# Mutating a minibinder against a DUF2935 domain-containing protein from Clostridia

Target sequence: MYCFTYASSYDCVFNELILWSDISSEHPIVAKTLADLSGKKLSKDIEEKLNSFQRDFADFKKKVVQTREQLVYNQYYRNDIGGELRKLISEFLIMDEKFLKFIEELKKVAPEDKVWQTLMGHFIEEQTFMKKLFEDLKLQMD

Starting minibinder: KKDVEVYLFEDEDGNLDFEAIVPPGKKGEQYELIFKHLSKSMKALSRFGSPDVKESLIELMELLKSL

The two are predicted to dock like this:
């Protein structure tokens, strides 16, 4: 029950937000894990930013789940589901844009490390894909 | 150094999954964490019908074996 690029229901948009916020919350964990496997020491500043992004995406996923639950149990909320989803998508797009800029800093941690660069490239591809997906879905929430 | 291997497959329900041979202990857990994440990403992106996604993720998994 996912949308692809067409919002066939509000429920499919909730499922996309949950999935992509979950994936986004894992990227900082994976980056730290690869650094440790590779014997790299991340600066305190880089680690704090990774931890902050991980928490922010995880908290956003929880917010999406809670909003969906409220809509199930509160029929008065159902009158503006599109409005609630536009708000959630806008929040996610802001977080995604900030994270995309931060990944450019991450690339500089190990500029000659092919594995590190390939992982950062993968993060950029996914976050760029989800930016485009949610921009399209947001236009459909009118 | 071939103490890390990973294989992607579809389970009985059609969900993408993986099997890995990893070193024991913390290092093996770290490899499995990364492979599990990459498998989740592949499943999420494959809904959009791109075979290049599968090849890209397999390449990254192969590079990880070289650590």
């Amino acid at each position: 029950m996912y949308c692809f690029t067409y919002a066939s229901s509000y429920d499919c948009v909730f499922n996309e937000l949950i999935l992509w916020s979950d994936i986004s919350s894992e990227h900082p964990i994976v980056a730290k894990t690869l650094a440790d496997l590779s014997g790299k020491k991340l600066s305190k500043d880089i680690e704090e930013k990774l931890n902050s992004f991980q928490r922010d995406f995880a908290d956003f996923k929880k917010k999406v789940v809670q909003t969906r639950e409220q809509l199930v149990y509160n029929q008065y909320y159902r009158n503006d589901i599109g409005g609630e989803l536009r708000k959630l998508i806008s929040e996610f797009l802001i977080m995604d844009e900030k994270f995309l800029k931060f990944i450019e800093e991450l690339k500089k941690v190990a500029p000659e490390d092919k594995v590190w660069q390939t992982l950062m490239g993968h993060f950029i591809e996914e976050q760029t894909f989800m930016k485009k997906l949610f921009e399209d879905l947001k236009l459909q929430m009118d | 150094k071939k103490d890390v291997e990973v294989y992607l497959f579809e389970d009985e329900d059609g969900n993408l999954d993986f099997e890995a041979i990893v070193p024991p202990g913390k290092k093996g857990e770290q490899y499995e964490l990364i492979f599990k994440h990459l498998s989740k990403s592949m499943k999420a992106l494959s809904r959009f019908g791109s075979p290049d996604v599968k090849e890209s993720l397999i390449e990254l998994m192969e590079l990880l074996k070289s650590l």

All structures and binding outcomes here were computed, not measured.

## Design 1: I34M+L38N+F48Y+L60M

Following I34M+L38N+F48Y+L60M, predicted binding to the target was essentially unaltered. In the binder's loop, Y48 kept phenylalanine's contacts with target F4 and F129, reached L133 and hydrogen-bonded to E16. On the first helix, M34 traded target L34 for L119, and position 38 still only grazed target H122. On the second, M60 let go of target T118, L119 and H122. Gains and losses may have cancelled, and the starting design remained the current lead.

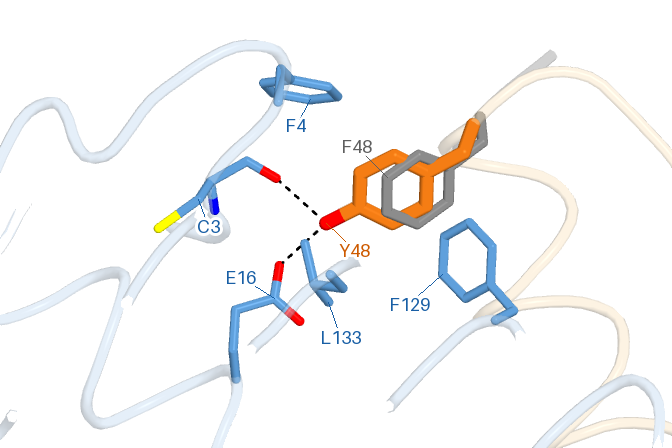
F48Y, with the old side chain in gray, the new one in orange and target residues, including F4, E16, F129 and L133, in blue. Each close-up shows one of several predicted models, with close polar atoms joined by dashes; the text counts only contacts that most of the models share.

## Design 2: L33I+L38M

With L33I+L38M, the target was expected to be bound about as well as by the current lead. Binder position 33 shifted from target I29 and V30 to T33, while M38 lost leucine's faint contact with target H122. Both swaps preserved hydrophobic character, which may be why they were tolerated. Neither was kept.

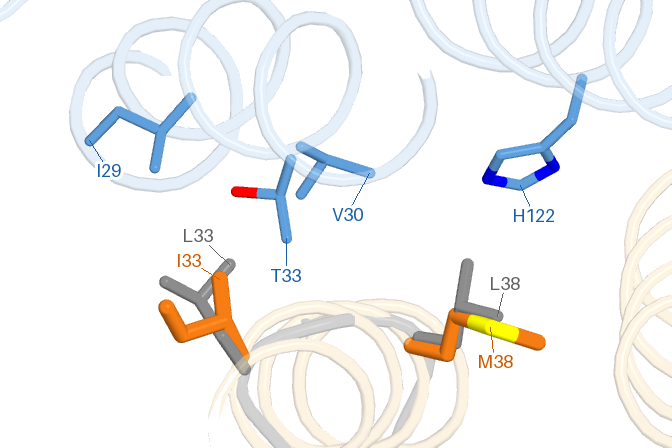
L33I+L38M with target I29, V30, T33 and H122.

## Design 3: K40F+L60M

As far as predicted binding went, K40F+L60M was neutral and was set aside. Binder K40 had formed salt bridges with target D22 and E26. Phenylalanine instead lay against L19, D22, I23 and E26, perhaps replacing charge pairing with buried surface. This time, binder M60 retained leucine's contacts.

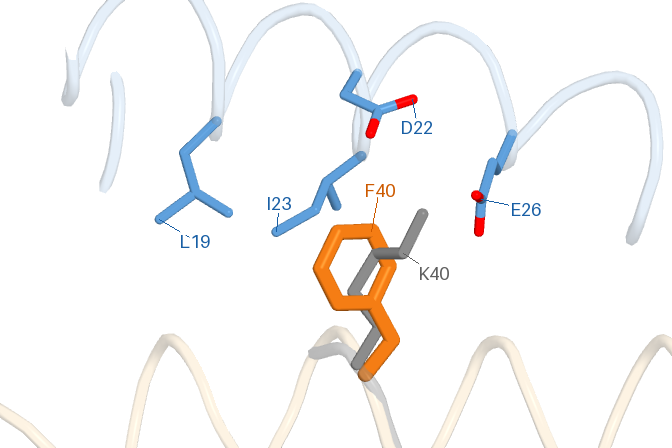
K40F beside target L19, D22, I23 and E26.

## Design 4: K26H+L33D+S41R+L45V

According to the structural model, K26H+L33D+S41R+L45V sharply decreased binding. In the current lead, K26 paired with target D36, L33 rested on target I29 and V30, S41 hydrogen-bonded to target E126, and L45 touched target W20, E126 and F129. The variant could not be placed reliably, so its contacts are unknown. A charge on a hydrophobic patch and a bulky arginine replacing serine are both plausible causes.

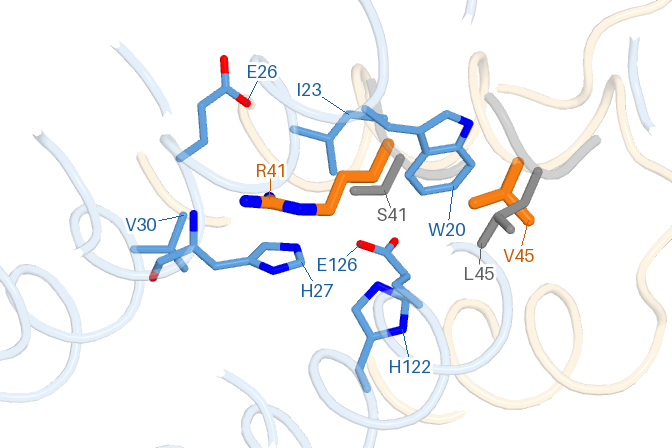
S41R+L45V with target residues including W20, I23, H122 and E126.

## Design 5: E10I+Y31Q+L63M+L64V

Following E10I+Y31Q+L63M+L64V, the modelled complex was about equally stable. Binder Q31 touched target L37 as tyrosine had, and position 10 stayed off the interface. The shorter V64 lost target V115, but M63 picked it up alongside K114 and T118, possibly compensating. The current lead stood.

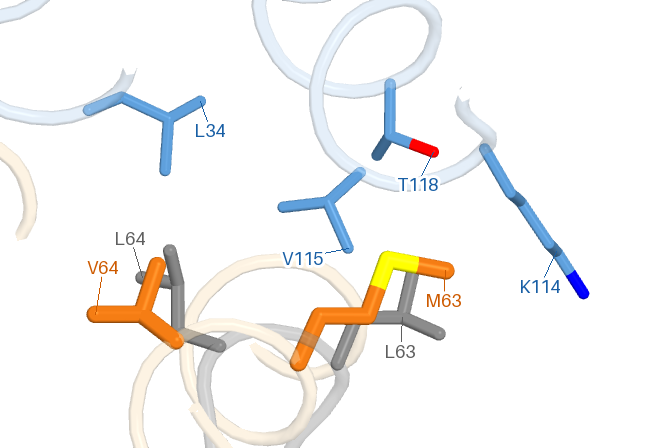
L63M+L64V near target L34, K114, V115 and T118.

## Design 6: N15D+K36R+F48R+V53M

Following N15D+K36R+F48R+V53M, predicted binding was enhanced. Binder R48 still lay against target F4 and F129, added W20 and formed a salt bridge with E16, which binder R47 gave up. M53 reached target E125 and F129, where valine had made no lasting contact. Positions 15 and 36 stayed clear of the target.

Nearby, binder S56 gained a hydrogen bond to target E125, and binder E59 a salt bridge with target K114. Methionine's longer reach may have helped seat the second helix, although no mutation was tested alone. All four were carried forward in the current lead.

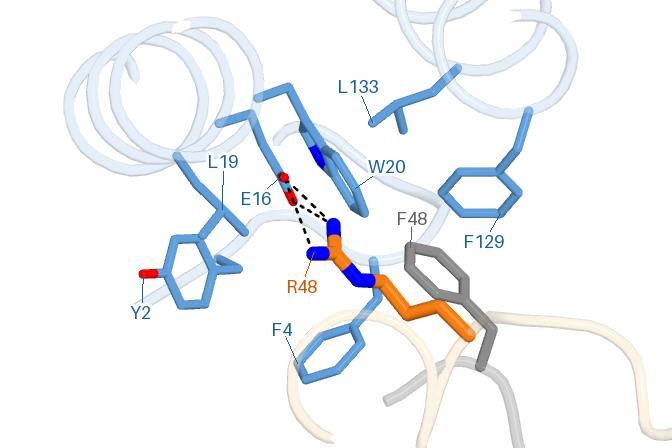
F48R among target residues including F4, E16, W20 and F129.

## Design 7: L57H+L67K

With L57H+L67K, the target was expected to be bound less well than by the current lead. Binder H57 kept leucine's contact with target H122 and added hydrogen bonds to H122 and E126. At the binder's C-terminus, however, K67 abandoned target L34, L37 and V115. Lysine is a poor match for that hydrophobic patch, though burying a polar histidine may also have carried a cost.

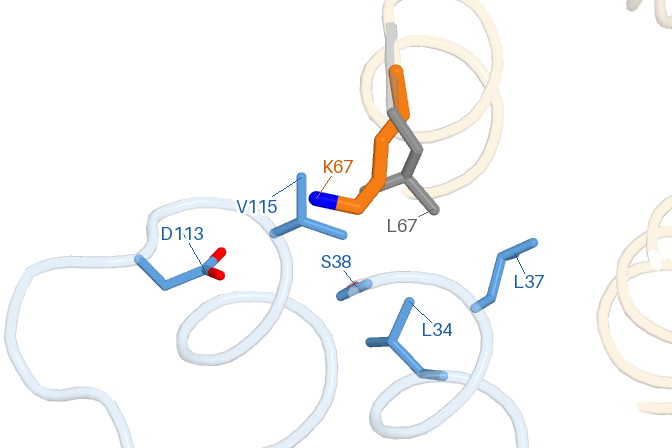
L67K with target residues including L34, L37 and V115.

## Design 8: Y31F+R47M+E59P+L67S

For predicted binding, Y31F+R47M+E59P+L67S was strongly detrimental. Binder F31 stayed on target L37, and M47 made firmer contact with target F4. But P59 lost the salt bridge to target K114, and S67 lost target L34, L37 and V115. Proline tends to disrupt helices and serine offers little nonpolar surface, so either could have loosened the second helix.

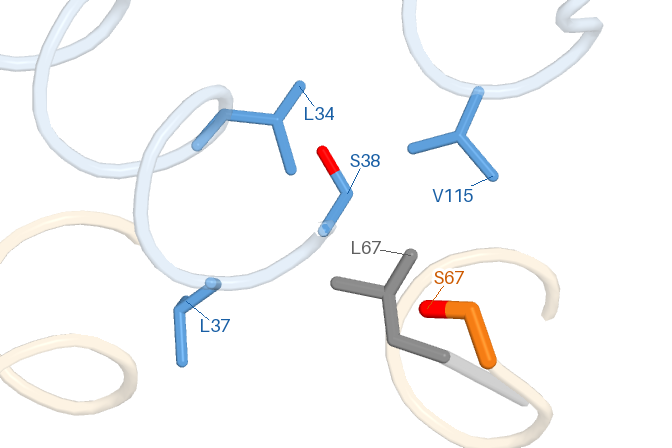
L67S beside target L34, L37, S38 and V115.

## Design 9: L38N+L60N

According to the structural model, L38N+L60N greatly decreased binding, and no trustworthy bound arrangement emerged. Binder L60 had rested on target T118 and L119, while L38 only skimmed target H122. Because L38N had been tolerated in design 1, suspicion falls on the polar asparagine at 60, or on losing both leucines together.

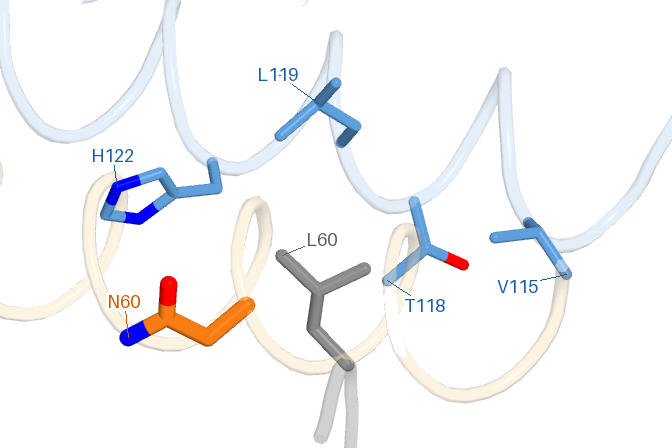
L60N, with the variant overlaid on the current lead's pose, near target V115, T118, L119 and H122.

## Design 10: Y31Q+K43R+S56T+L63M

Following Y31Q+K43R+S56T+L63M, the complex was predicted to be about as stable as before. Binder T56 kept the hydrogen bond to target E125 and added contact with H122, whereas Q31 made only glancing contact with target L37. M63 matched leucine's contacts, and position 43 remained off the interface. These small shifts may have offset one another, and the current lead was retained.

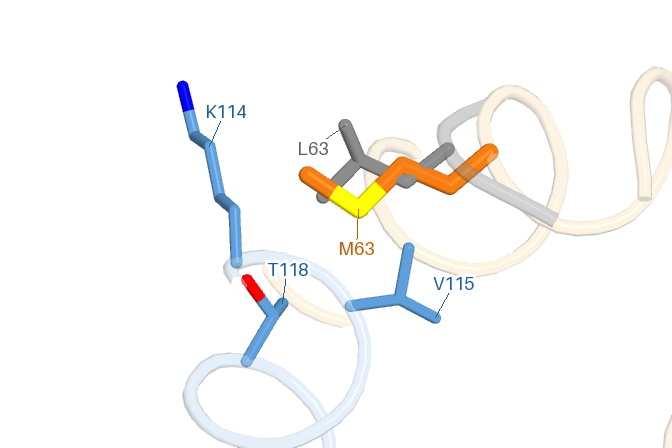
L63M against target K114, V115 and T118.

## Design 11: R48F+K54I

Following R48F+K54I, computed binding was essentially unaltered. The binder's restored F48 touched target F129 and L133, giving up arginine's contacts with F4 and W20 and its salt bridge to E16. Position 54 did not engage the target in either form. The current lead kept R48, but the result suggests that arginine was not essential to the gain in design 6.

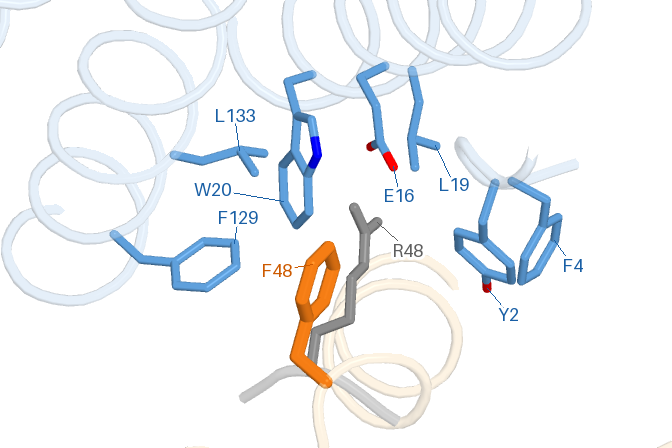
R48F among target residues including F4, E16, W20, F129 and L133.

## Design 12: F9Y+L63M

With F9Y+L63M, the target was expected to be bound about as well as by the current lead, which stayed in place. Binder position 9, on a strand, made no lasting target contact. M63 again covered target K114, V115 and T118, suggesting that methionine can stand in for leucine there. Binder E59 lost its salt bridge at no evident cost.

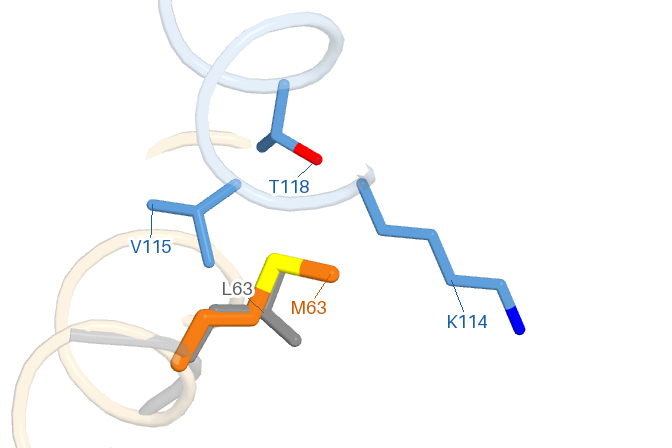
L63M alongside target K114, V115 and T118.

## Design 13: K27R+L60A

As far as predicted binding went, K27R+L60A was neutral and was not adopted. Binder R27 leaned on target L37 as lysine had, while the small A60 scarcely reached target T118 and L119. Bulk at position 60 thus appeared dispensable, hinting that the trouble in design 9 came from polarity or from the combination with L38N.

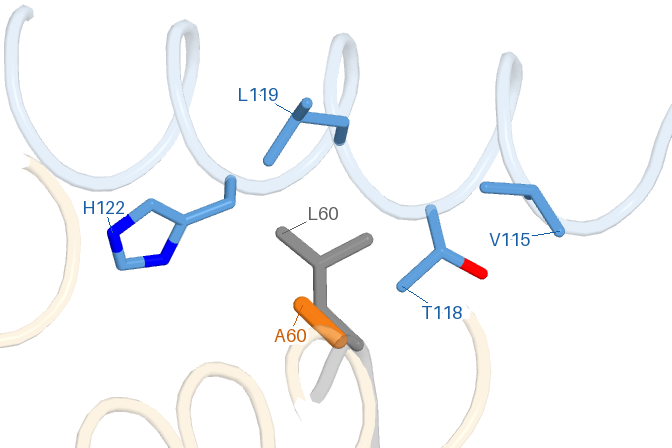
L60A facing target V115, T118, L119 and H122.

## Design 14: L38Y+A44I

According to the structural model, L38Y+A44I decreased binding severely. Both larger side chains touched more of the target: Y38 met L119 and H122, and I44 spread from W20 to L19 and I23. Meanwhile, binder K40 lost its packing against target I23 and E26, and binder R48 lost target W20. The added bulk may have kept the first helix from sitting closely.

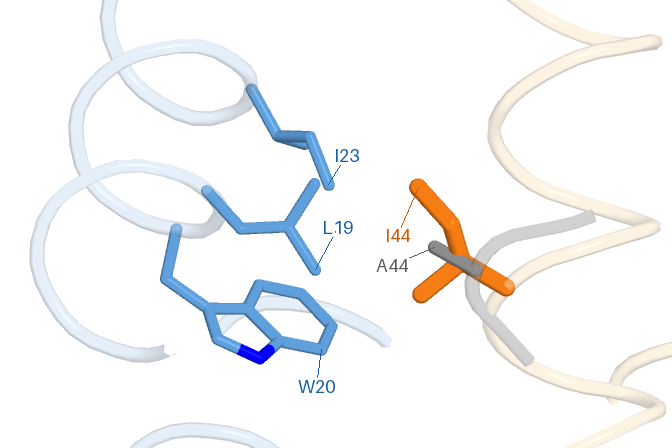
A44I against target L19, W20 and I23.

## Design 15: I34N+A44I

Following I34N+A44I, the modelled complex was far less stable. Binder I34 had nestled against target V30, T33 and L34, which the polar N34 only brushed. I44 moved from target W20 to L19 and I23, and the salt bridge between binder K26 and target D36 disappeared. A44I had now featured in two large drops, but never alone, and losing the hydrophobic I34 could matter as much.

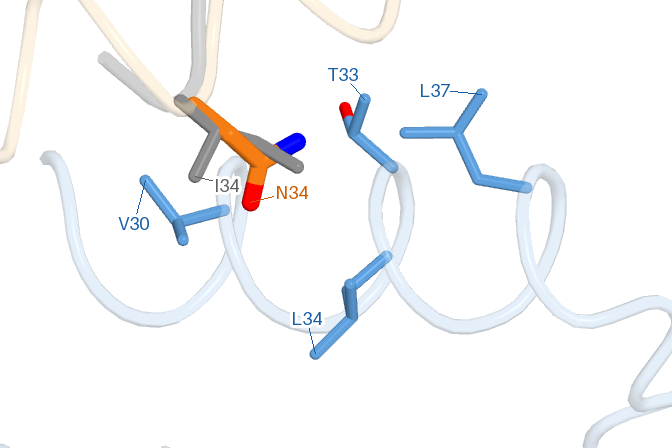
I34N near target V30, T33, L34 and L37.

## Design 16: E32L+S56T

Following E32L+S56T, predicted binding was enhanced, and both mutations joined the current lead. With its extra methyl group, binder T56 pressed against target H122 and E125 while preserving serine's hydrogen bond to E125. Yet S56T had also been part of the neutral design 10, so it cannot take sole credit. Binder position 32 never steadily touched the target, and the contacts do not explain any contribution from E32L.

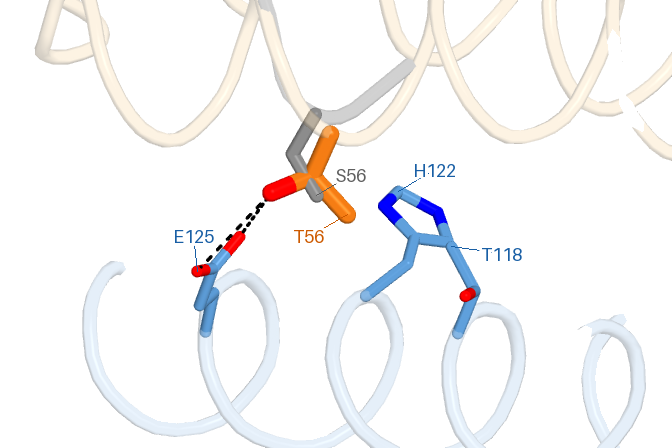
S56T beside target T118, H122 and E125.

## Design 17: L33F+L45M+R47H+L63A

With L33F+L45M+R47H+L63A, the target was expected to be bound less well than by the current lead. Binder F33 exchanged target T33 for E26, M45 added target E126, and H47 settled against target F4. However, A63 kept only target V115, losing K114 and T118, and binder M53 came away from target E126 and F129. Thinner packing along the second helix may explain the decline, though no single mutation can be blamed.

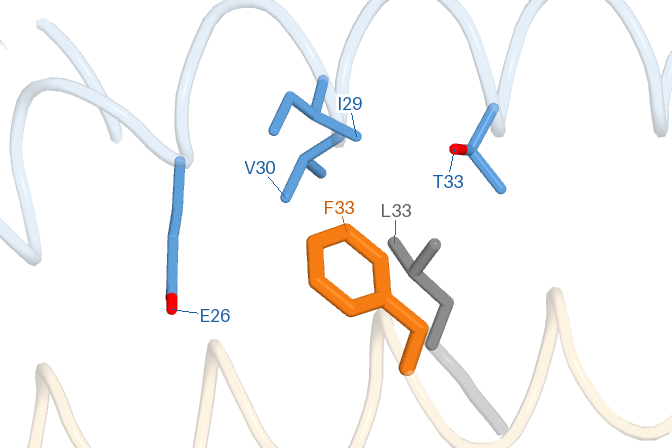
L33F with target E26, I29, V30 and T33.

## The final design

Design 16 was the best overall, carrying N15D+E32L+K36R+F48R+V53M+S56T. It was predicted to bind better than the starting minibinder, and its interface was modelled with confidence.

Final sequence: KKDVEVYLFEDEDGDLDFEAIVPPGKKGEQYLLIFRHLSKSMKALSRRGSPDMKETLIELMELLKSL

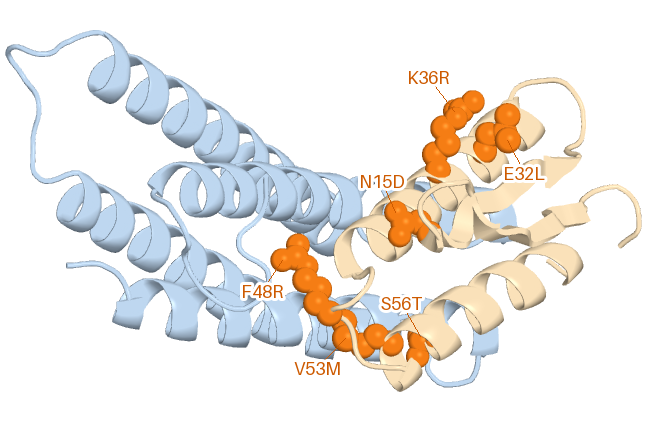
The whole final complex, with the target in pale blue, the binder in pale orange and side chains that differ from the start as orange spheres.

## What this target wants from a binder

On the binder's first helix, the predictions favor hydrophobic side chains at 33 and 34 against the target surface around V30 and T33, a small residue at 44 facing target L19 and W20, and leucine at 45 against target W20 and F129. Polar contacts accompany these: binder K26 and Q30 with target D36, binder H37 with target E26 and H27, and binder S41 with target E126. Binder K40 paired with target D22 and E26, although phenylalanine was tolerated there.

At binder loop position 48, arginine or an aromatic ring suited the surface around target F129. On the second helix, the favored combination has methionine at 53 reaching target F129, threonine at 56 hydrogen-bonding to target E125, a nonpolar residue at 60, leucine or methionine at 63, and leucine at 67 against target L34 and L37.

Since mutations always came in groups, the warnings are inferences. The predictions argue against extra bulk at binder position 44, polar replacements at 34, 60 or 67, proline within the second helix, and new charges at 33 and 41 together. They favor a close fit of both helices over extra contacts from any one enlarged side chain.